The target, an antibiotic biosynthesis monooxygenase from Celeribacter: MNIQMIETVIFQLAEGATETDLAARAQDLEAYFLTFPGYLGRALYKREDGNWVDQISWADQATMEACDAGFRDHPAAAPYMALVKPESVIMHRTPPIFAKAADLEAA

The starting binder, an antibody Fv: VH: QITLKESGPTLVKPTQTLTLTCTVSGFSVADNHVNWIRQPPGKALEWLGVILSAGGTRYNAAFMSRLTITKDNSKNQVVLTMNNMDPVDTATYYCARLIGNWFVTGMDYWGQGTLVTVSS VL: DIQMTQSPSSLSASVGDRVTITCKASQDGIVYVAWYQQKPGKAPKLLIYDTSNRYTGVPDRFSGSGYGTDFTFTISSLQPEDIATYFCQQDQFPPWTFGQGTKLEIK

The predicted pose of the binder on its target:
């Protein structure tokens, strides 16, 4: 499938939240994302400036929006969001001008 | 200057179809989500549904058999259609923008509301 | 459906008073409650999202708290311009449901 949308969530951790907890809560959310046929991939990583990035690739905008609309309904969502400073969140939803998956089989 | 404005006020007869148009200015309905909410006299607000920027919809199950939300991106308008109106559907109807992300949600801009009266 | 039971239904207070309004959810595990202000003849305004976060531009005197079933909205020092109806909403589990509202008047 071609990547038609990149969703990027940038945030700081809440006080007392740990990287280990964030990784575990991100994994719990993976079951939710996998229910969407247009979910193509995800990476959660820390930038050099200390901000965290959860970046998701989508096959189309409608699937991304359906997932986002149901996100807070899923029981894994609130525990993930509890680790995030809500006032720090920046979200981008943008079609890429170039996107390629070079090695899907190595994953 | 974000504004949403519902058409009306409207008088409909029982069994007729209600059509309300929300005209939006200050943001694009192509890039934003819009809800419909109503308030019957003396009662709590009721969420009816939402249309997402790409055109997907979510409906309150109590209304979904007779409710349709559509939009026209070129006119920057969102349209509520509700079939088989009954006197209990008399209410003030609002359109409102949804903040549509994982961490912040809420209806941050609302229209002034429009009265829909259903009577014979 | 989750019912949000708001109390009191009306309230009269003096300028400078601390005002407290509560919402009770019919189901435990609620963490996403919003609070709205609606002045007579005006559109509703979002004040608080996710139980405790002030929306942009909302004065510091407005606050929210709660978890599970019991949610509280507070005006720390009532001002004349705060005359309005206030209502809560859970926006976690569809259908998203509202409290009946609290009409606040100045003595």
């Amino acid at each position: 499938m071609n990547i038609q949308m990149i969703e990027t969530v940038i945030f700081q951790l809440a006080e007392g939240a740990t990287e280990t907890d964030l990784a575990a809560r991100a994994q719990d959310l993976e079951a939710y994302f996998l229910t969407f046929p247009g979910y193509l991939g995800r990476a959660l990583y820390k930038r050099e400036d200390g901000n965290w990035v959860d970046q998701i690739s989508w096959a189309d905008q409608a699937t991304m929006e359906a997932c986002d609309a149901g996100f807070r309904d899923h029981p894994a969502a609130a525990p993930y969001m509890a680790l995030v400073k809500p006032e720090s969140v920046i979200m981008h939803r943008t079609p890429p001008i170039f996107a390629k998956a070079a090695d899907l089989e190595a994953a | 200057q974000i504004t949403l404005k519902e058409s009306g006020p409207t008088l409909v007869k029982p069994t007729q179809t209600l059509t309300l148009t929300c005209t939006v200015s200050g943001f694009s309905v192509a890039d934003n989500h819009v809800n419909w909410i109503r308030q019957p006299p003396g009662k709590a607000l009721e969420w009816l549904g939402v249309i997402l920027s790409a055109g997907g919809t979510r409906y309150n199950a109590a209304f979904m058999s007779r409710l349709t939300i559509t939009k026209d991106n070129s006119k920057n308008q969102v349209v509520l259609t509700m079939n088989n109106m009954d006197p209990v559907d008399t209410a003030t109807y609002y359109c409102a923008r949804l903040i549509g992300n994982w961490f912040v949600t809420g209806m941050d801009y609302w229209g002034q509301g429009t009265l829909v009266t259903v009577s014979s | 459906d989750i019912q949000m039971t708001q109390s009191p239904s009306s309230l009269s207070a003096s300028v400078g008073d601390r005002v407290t309004i509560t919402c009770k959810a019919s189901q435990d595990g609620i963490v996403y409650v919003a609070w709205y202000q609606q002045k007579p003849g005006k559109a509703p305004k979002l004040l608080i999202y996710d139980t405790s976060n002030r929306y942009t531009g909302v004065p510091d005197r407005f606050s929210g708290s709660g978890y599970g079933t019991d949610f509280t909205f507070t005006i720390s020092s009532l001002q004349p311009e705060d005359i309005a109806t206030y209502f809560c909403q859970q926006d976690q589990f569809p259908p998203w449901t509202f409290g009946q509202g609290t009409k606040l008047e100045i003595k």

The site had a polar part and a largely hydrophobic part. A helical stretch of the target presented Glu65, Asp68, Ala69, Arg72 and Asp73, while Val9, Phe33, Ile56, Phe71, Met81, Val89 and Met91 supplied nonpolar surface. In the starting design, CDR-H3 reached that surface with VH Trp102 and VH Phe103, CDR-H2 lay against target Glu65, and the VL loops met target Arg72 and Asp73.

All structures and binding effects described here were computed, not measured. Binder residues are marked VH or VL and numbered sequentially along each chain. Each round was compared with the template, meaning the best design up to that point.

## Round 1: VH Trp102Ile

VH Trp102Ile, in CDR-H3, left predicted affinity about the same. The tryptophan had touched a broad patch, including target Val9, Phe33, Ile56 and Tyr80, and hydrogen-bonded to Asp68. Isoleucine kept only the contacts with target Asp68, Phe71 and Met91 and the backbone hydrogen bond to Arg72. The contacts did not explain why losing so much cost so little. The template kept tryptophan.

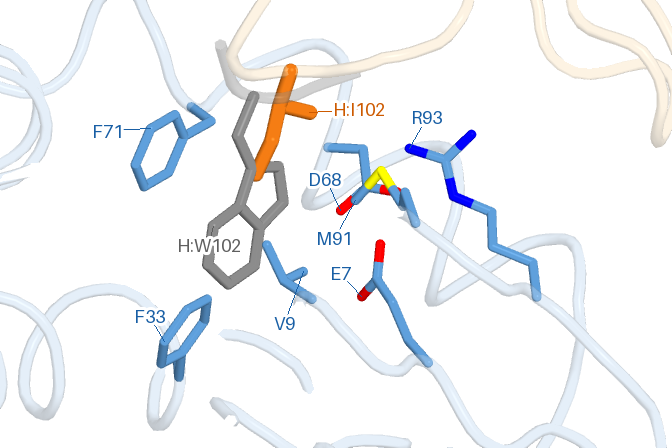
VH Trp102Ile, with the old side chain gray, the new one orange, and target residues including Val9, Phe33, Asp68, Phe71 and Met91 blue. The close-ups each come from a single predicted structure, whose polar contacts are dashed; the text follows the consensus of the predictions, so the two can differ.

## Round 2: VH Ala54Tyr

For VH Ala54Tyr, in CDR-H2, the predicted binding outlook was negative. Alanine had sat against target Gln61 and Ala62, with its backbone hydrogen-bonded to Glu65. The variant could not be placed reliably on the target, perhaps because a phenol ring needed more room than the helix left. The edit was dropped.

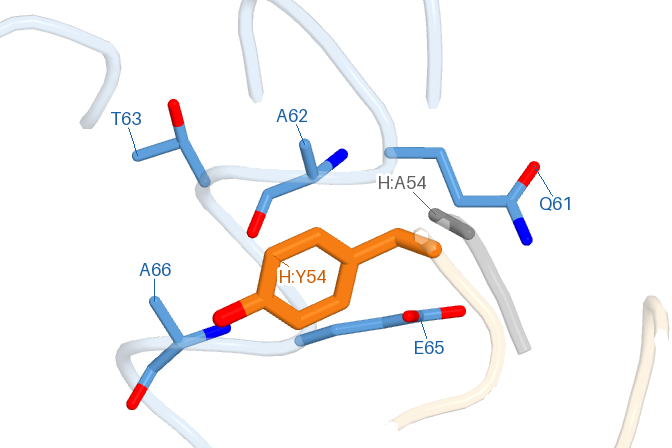
VH Ala54Tyr, laid onto the template's pose, with target Gln61, Ala62, Glu65 and Ala66.

## Round 3: VL Tyr32Phe

Computation for VL Tyr32Phe, in CDR-L1, gave tighter binding to the target. Both rings lay against target Arg72, Ala78 and Met81, so the contacts alone did not account for the gain. One possibility was that the tyrosine hydroxyl gave up water without finding a hydrogen-bond partner, a cost that phenylalanine avoided. This variant became the template.

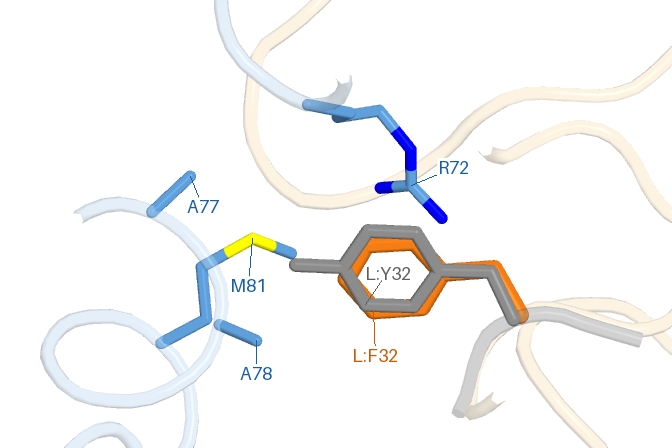
VL Tyr32Phe beside target Arg72, Ala77, Ala78 and Met81.

## Round 4: VH Arg58Tyr and VH Phe103Tyr

When VH Arg58Tyr and VH Phe103Tyr were modeled together, the complex was destabilized. The arginine, in CDR-H2, had formed a salt bridge with target Asp73 and a hydrogen bond to the backbone of Ala69. The phenylalanine had nestled among target Val9, Tyr80, Met81, Val84 and Val89.

No dependable arrangement emerged for the variant. Removing a charge or pushing a hydroxyl into nonpolar surroundings might have hurt, but the effects could not be separated. Neither edit was kept.

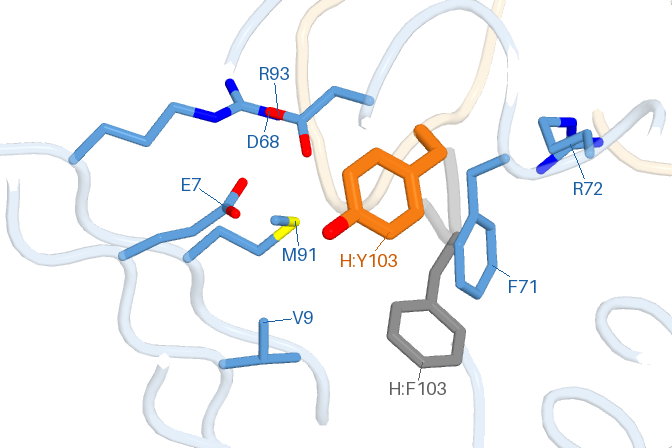
VH Phe103Tyr, laid onto the template's pose, with target residues including Val9, Phe71, Arg72 and Met91.

## Round 5: VH Leu52His and VL Gln92Arg

The pairing of VH Leu52His and VL Gln92Arg amounted to a large downgrade in predicted binding. The CDR-H2 leucine had rested against target Glu65, and the CDR-L3 glutamine had only grazed target Arg72 and Asp73. The variant's position on the target was uncertain. Histidine may have fitted the helix poorly, or the new arginine may have been repelled by target Arg72. The template was unchanged.

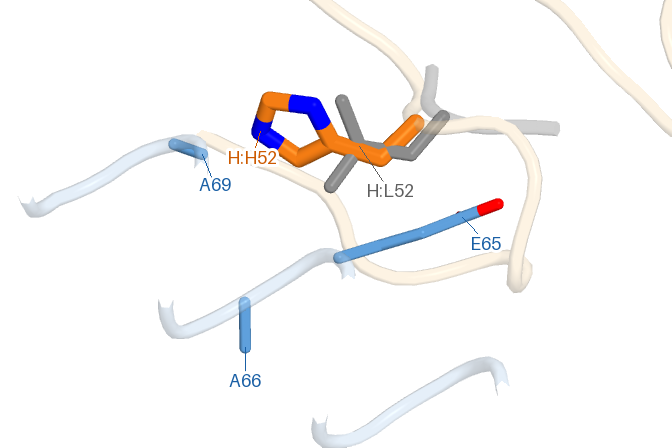
VH Leu52His, laid onto the template's pose, with target Glu65, Ala66 and Ala69.

## Round 6: VL Pro94Tyr

With VL Pro94Tyr, in CDR-L3, predicted affinity improved greatly. Proline had touched only target Asp73. Tyrosine kept that contact, reached target Ala69 and hydrogen-bonded to its backbone. Its own backbone also bonded to target Asp73, which made chemical sense because proline has no amide hydrogen to donate.

Nearby, VL Gln92 gained a backbone-to-backbone hydrogen bond with target Asp73, while VH Arg58 lost its interactions with target Ala69 and Asp73. The new network apparently outweighed the lost salt bridge, and the edit entered the template.

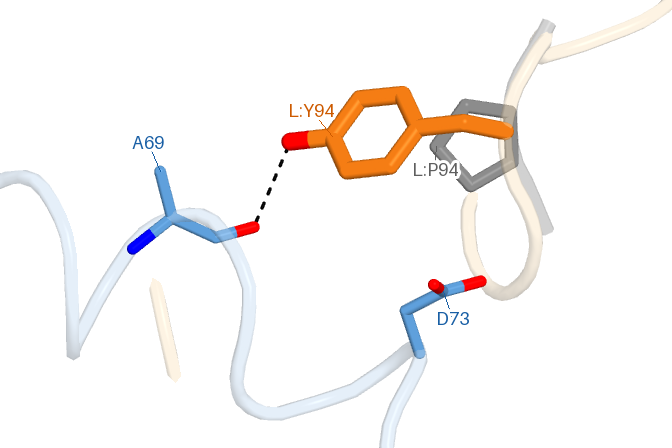
VL Pro94Tyr with target Ala69 and Asp73.

## Round 7: VH Ala54Tyr

On the updated template, the predicted binding outlook for VH Ala54Tyr was strongly negative. Alanine had still been tucked against target Gln61 and Ala62, with its backbone bonded to Glu65, and tyrosine again yielded no trustworthy placement. A loss in both backgrounds suggested a local limit on size. Alanine stayed.

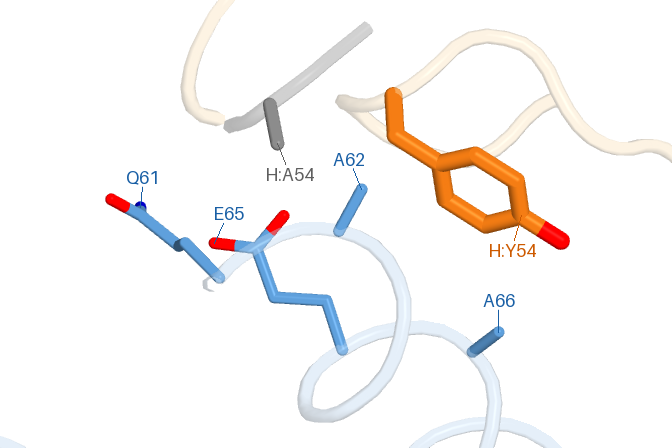
VH Ala54Tyr near target Gln61, Ala62, Glu65 and Ala66.

## Round 8: VH Ser53Asn and VL Phe93Lys

For VH Ser53Asn with VL Phe93Lys, computed binding was much weaker. In CDR-H2, asparagine preserved serine's side-chain and backbone hydrogen bonds to target Glu65 and added close contact with it. In CDR-L3, lysine kept phenylalanine's contact with target Asp73 and added a salt bridge.

However, neighboring VL Tyr94 lost its contact and backbone hydrogen bond with target Asp73. Lysine may have competed for that aspartate, although neither edit was tested alone. Both were discarded.

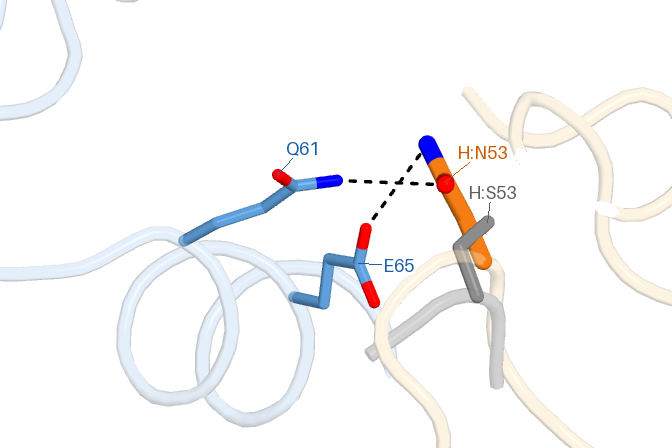
VH Ser53Asn with target Gln61 and Glu65.

## Round 9: VH Ser53Gly and VH Met107Leu

When VH Ser53Gly and VH Met107Leu were modeled, the stability of the complex was essentially unaffected. Glycine gave up the side-chain hydrogen bond to target Glu65 but retained the backbone one. VH position 107, in CDR-H3, had no consistent target contact with either side chain.

Elsewhere, VH Ala30 gained a backbone hydrogen bond to target Gln61, VH Arg58 touched target Ala69 again, and VL Tyr94 lost its backbone bond to target Asp73. These shifts may have balanced out, and the template stood.

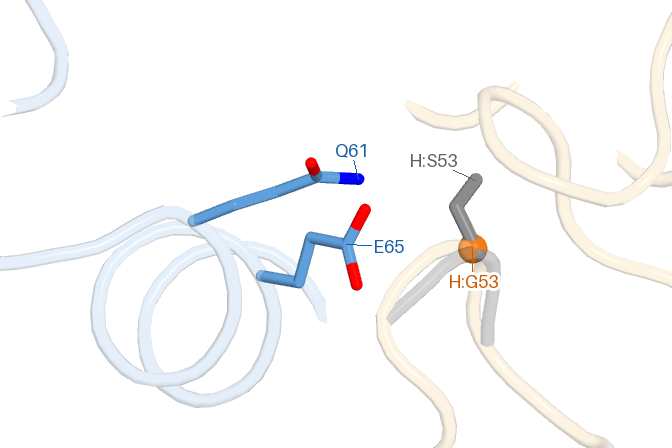
VH Ser53Gly with target Gln61 and Glu65.

## Round 10: VH Gly100Leu and VH Val104Glu

Together, the CDR-H3 edits VH Gly100Leu and VH Val104Glu were an upgrade to predicted binding. Glycine had made no lasting contact in the template, whereas leucine settled against target Ala69. Glutamate, like valine before it, only brushed target Arg72. That arginine also gained contact with VL Gln92 and lost it with VH Thr105.

Added nonpolar contact, a favorable charge near target Arg72, or both could have been responsible. Both edits were carried forward.

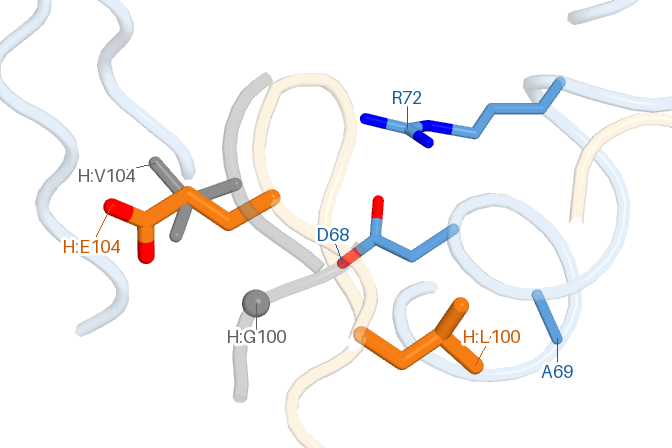
VH Gly100Leu and VH Val104Glu with target Asp68, Ala69 and Arg72.

## Round 11: VL Val31Trp

After VL Val31Trp, in CDR-L1, predicted affinity was roughly maintained. Valine had scarcely reached target Ala78, while tryptophan lay across both Ala78 and Ala82. Meanwhile, VH Phe103 lost a backbone hydrogen bond to target Arg72, which may have offset the extra surface. The template kept valine.

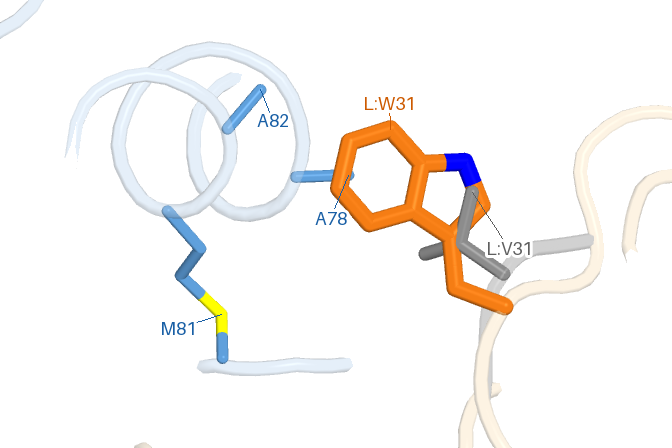
VL Val31Trp beside target Ala78, Met81 and Ala82.

## Round 12: VH His33Lys

VH His33Lys, in CDR-H1, had a negative outlook for modeled binding. Histidine had leaned against target Glu65. Lysine offered a complementary charge but made no persistent contact with the target, and VH Ser53 lost a hydrogen bond to target Gln61. The compact ring seemed to suit this spot better than a flexible charged chain, and histidine remained.

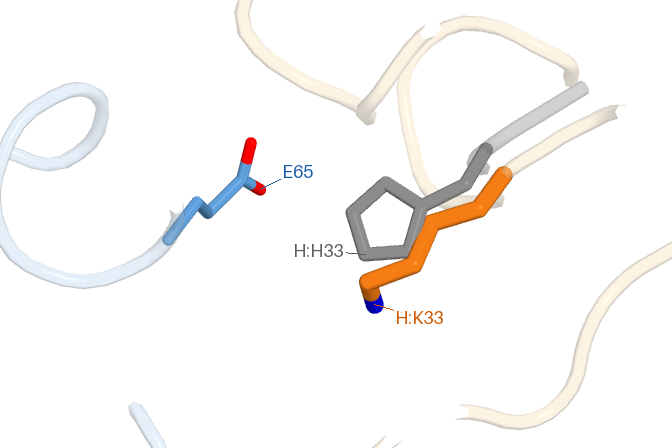
VH His33Lys with target Glu65.

## Round 13: VH Leu100Asn

Computation for VH Leu100Asn gave weaker binding. Leucine's contact with target Ala69 gave way to glancing approaches to Asp68, Ala69 and Arg93. Along the same loop, VH Trp102 lost its packing against target Asp68, and VH Phe103 lost its backbone bond to target Arg72.

Asparagine is close to leucine in size but polar, so nonpolar contact here probably helped to seat CDR-H3. Leucine was retained.

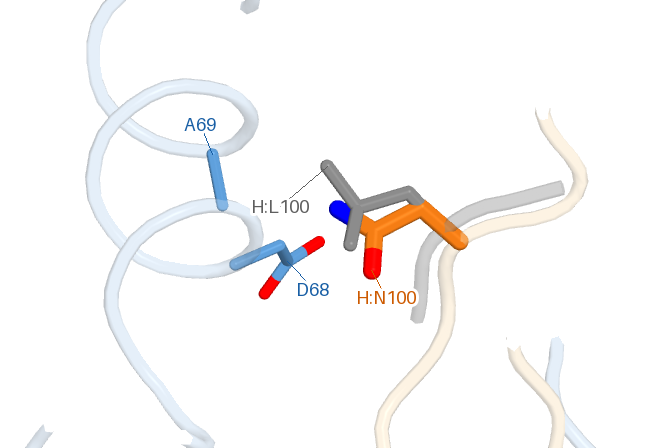
VH Leu100Asn with target Asp68 and Ala69.

## Round 14: VL Gln92His

When VL Gln92His was modeled, the complex was about as stable as before. Glutamine had lain against target Arg72 and shared a backbone-to-backbone hydrogen bond with Asp73. Histidine replaced these with a hydrogen bond to the backbone of target Arg72, apparently an even trade. The edit was not adopted.

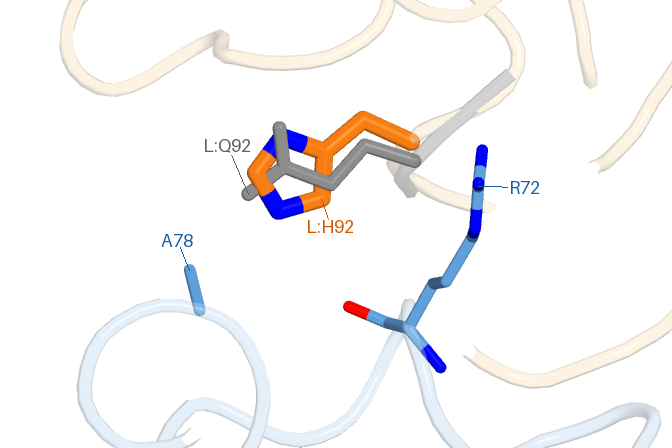
VL Gln92His with target Arg72 and Ala78.

## Round 15: VH Leu52Asn and VL Phe32Asp

VH Leu52Asn with VL Phe32Asp was a severe downgrade to predicted binding. Leucine had contacted target Glu65, and phenylalanine had covered target Arg72 and Met81. The variant had no reliable binding geometry.

Aspartate might in principle have paired with the arginine, but both edits removed nonpolar surface, which was a plausible cause of the loss. Their separate shares were unknown, and neither was kept.

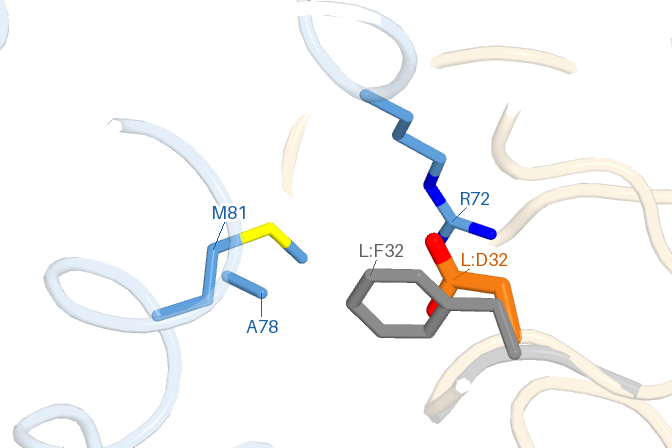
VL Phe32Asp, laid onto the template's pose, with target Arg72, Ala78 and Met81.

## Round 16: VH Phe103Trp

With VH Phe103Trp, predicted affinity held about level. Tryptophan kept phenylalanine's contacts with target Val9, Met81, Val84 and Val89 and its backbone bond to Arg72, and also reached target Tyr80 and Pro86. The patch appeared to have room for a larger ring without rewarding it. Phenylalanine stayed.

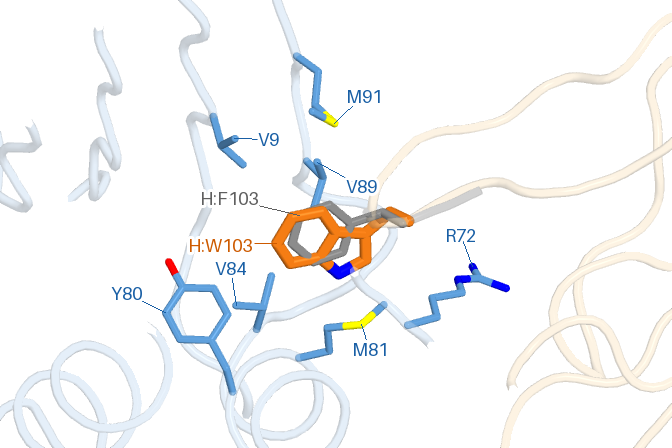
VH Phe103Trp among target Val9, Arg72, Tyr80, Met81, Val84, Val89 and Met91.

## What the target favored

The best design was the template from round 10, which carried VL Tyr32Phe, VL Pro94Tyr, VH Gly100Leu and VH Val104Glu. It was predicted to bind far better than the start, and its interface was modeled with confidence.

Its sequence: VH: QITLKESGPTLVKPTQTLTLTCTVSGFSVADNHVNWIRQPPGKALEWLGVILSAGGTRYNAAFMSRLTITKDNSKNQVVLTMNNMDPVDTATYYCARLILNWFETGMDYWGQGTLVTVSS VL: DIQMTQSPSSLSASVGDRVTITCKASQDGIVFVAWYQQKPGKAPKLLIYDTSNRYTGVPDRFSGSGYGTDFTFTISSLQPEDIATYFCQQDQFYPWTFGQGTKLEIK

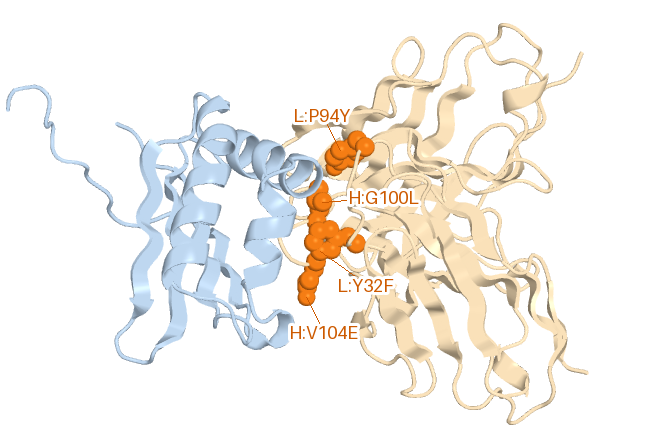
The whole final complex, with the target pale blue, the binder pale orange, and side chains that differ from the start as orange spheres.

The predictions favored a hydrophobic CDR-H3. VH Trp102 and VH Phe103 covered the nonpolar patch around target Val9, with isoleucine tolerated at the former and tryptophan at the latter. At VH position 100, leucine against target Ala69 was preferred to polar asparagine.

Around target Arg72 and Asp73, they favored phenylalanine over tyrosine at VL position 32 and, most strongly, tyrosine over proline at VL position 94, where both side chain and backbone could hydrogen-bond. VL Asp50 and VL Asp91 formed salt bridges with target Arg72, though neither was varied. Around target Glu65, the favored design had a histidine ring at VH position 33, leucine at VH 52, and small residues at VH 53 and 54 whose backbones bonded to the glutamate.

The predictions argued against bulky tyrosine at VH position 54 and lysine at VH 33. Polar replacements for VH Leu52, along with VH Ser53Asn, VH Arg58Tyr, VH Phe103Tyr and new charges at VL 32, 92 or 93, were also suspect, but appeared only in paired edits. Overall, the predictions favored snug nonpolar contact supported by backbone hydrogen bonds, and an opposite charge or a larger ring was no guarantee of a gain.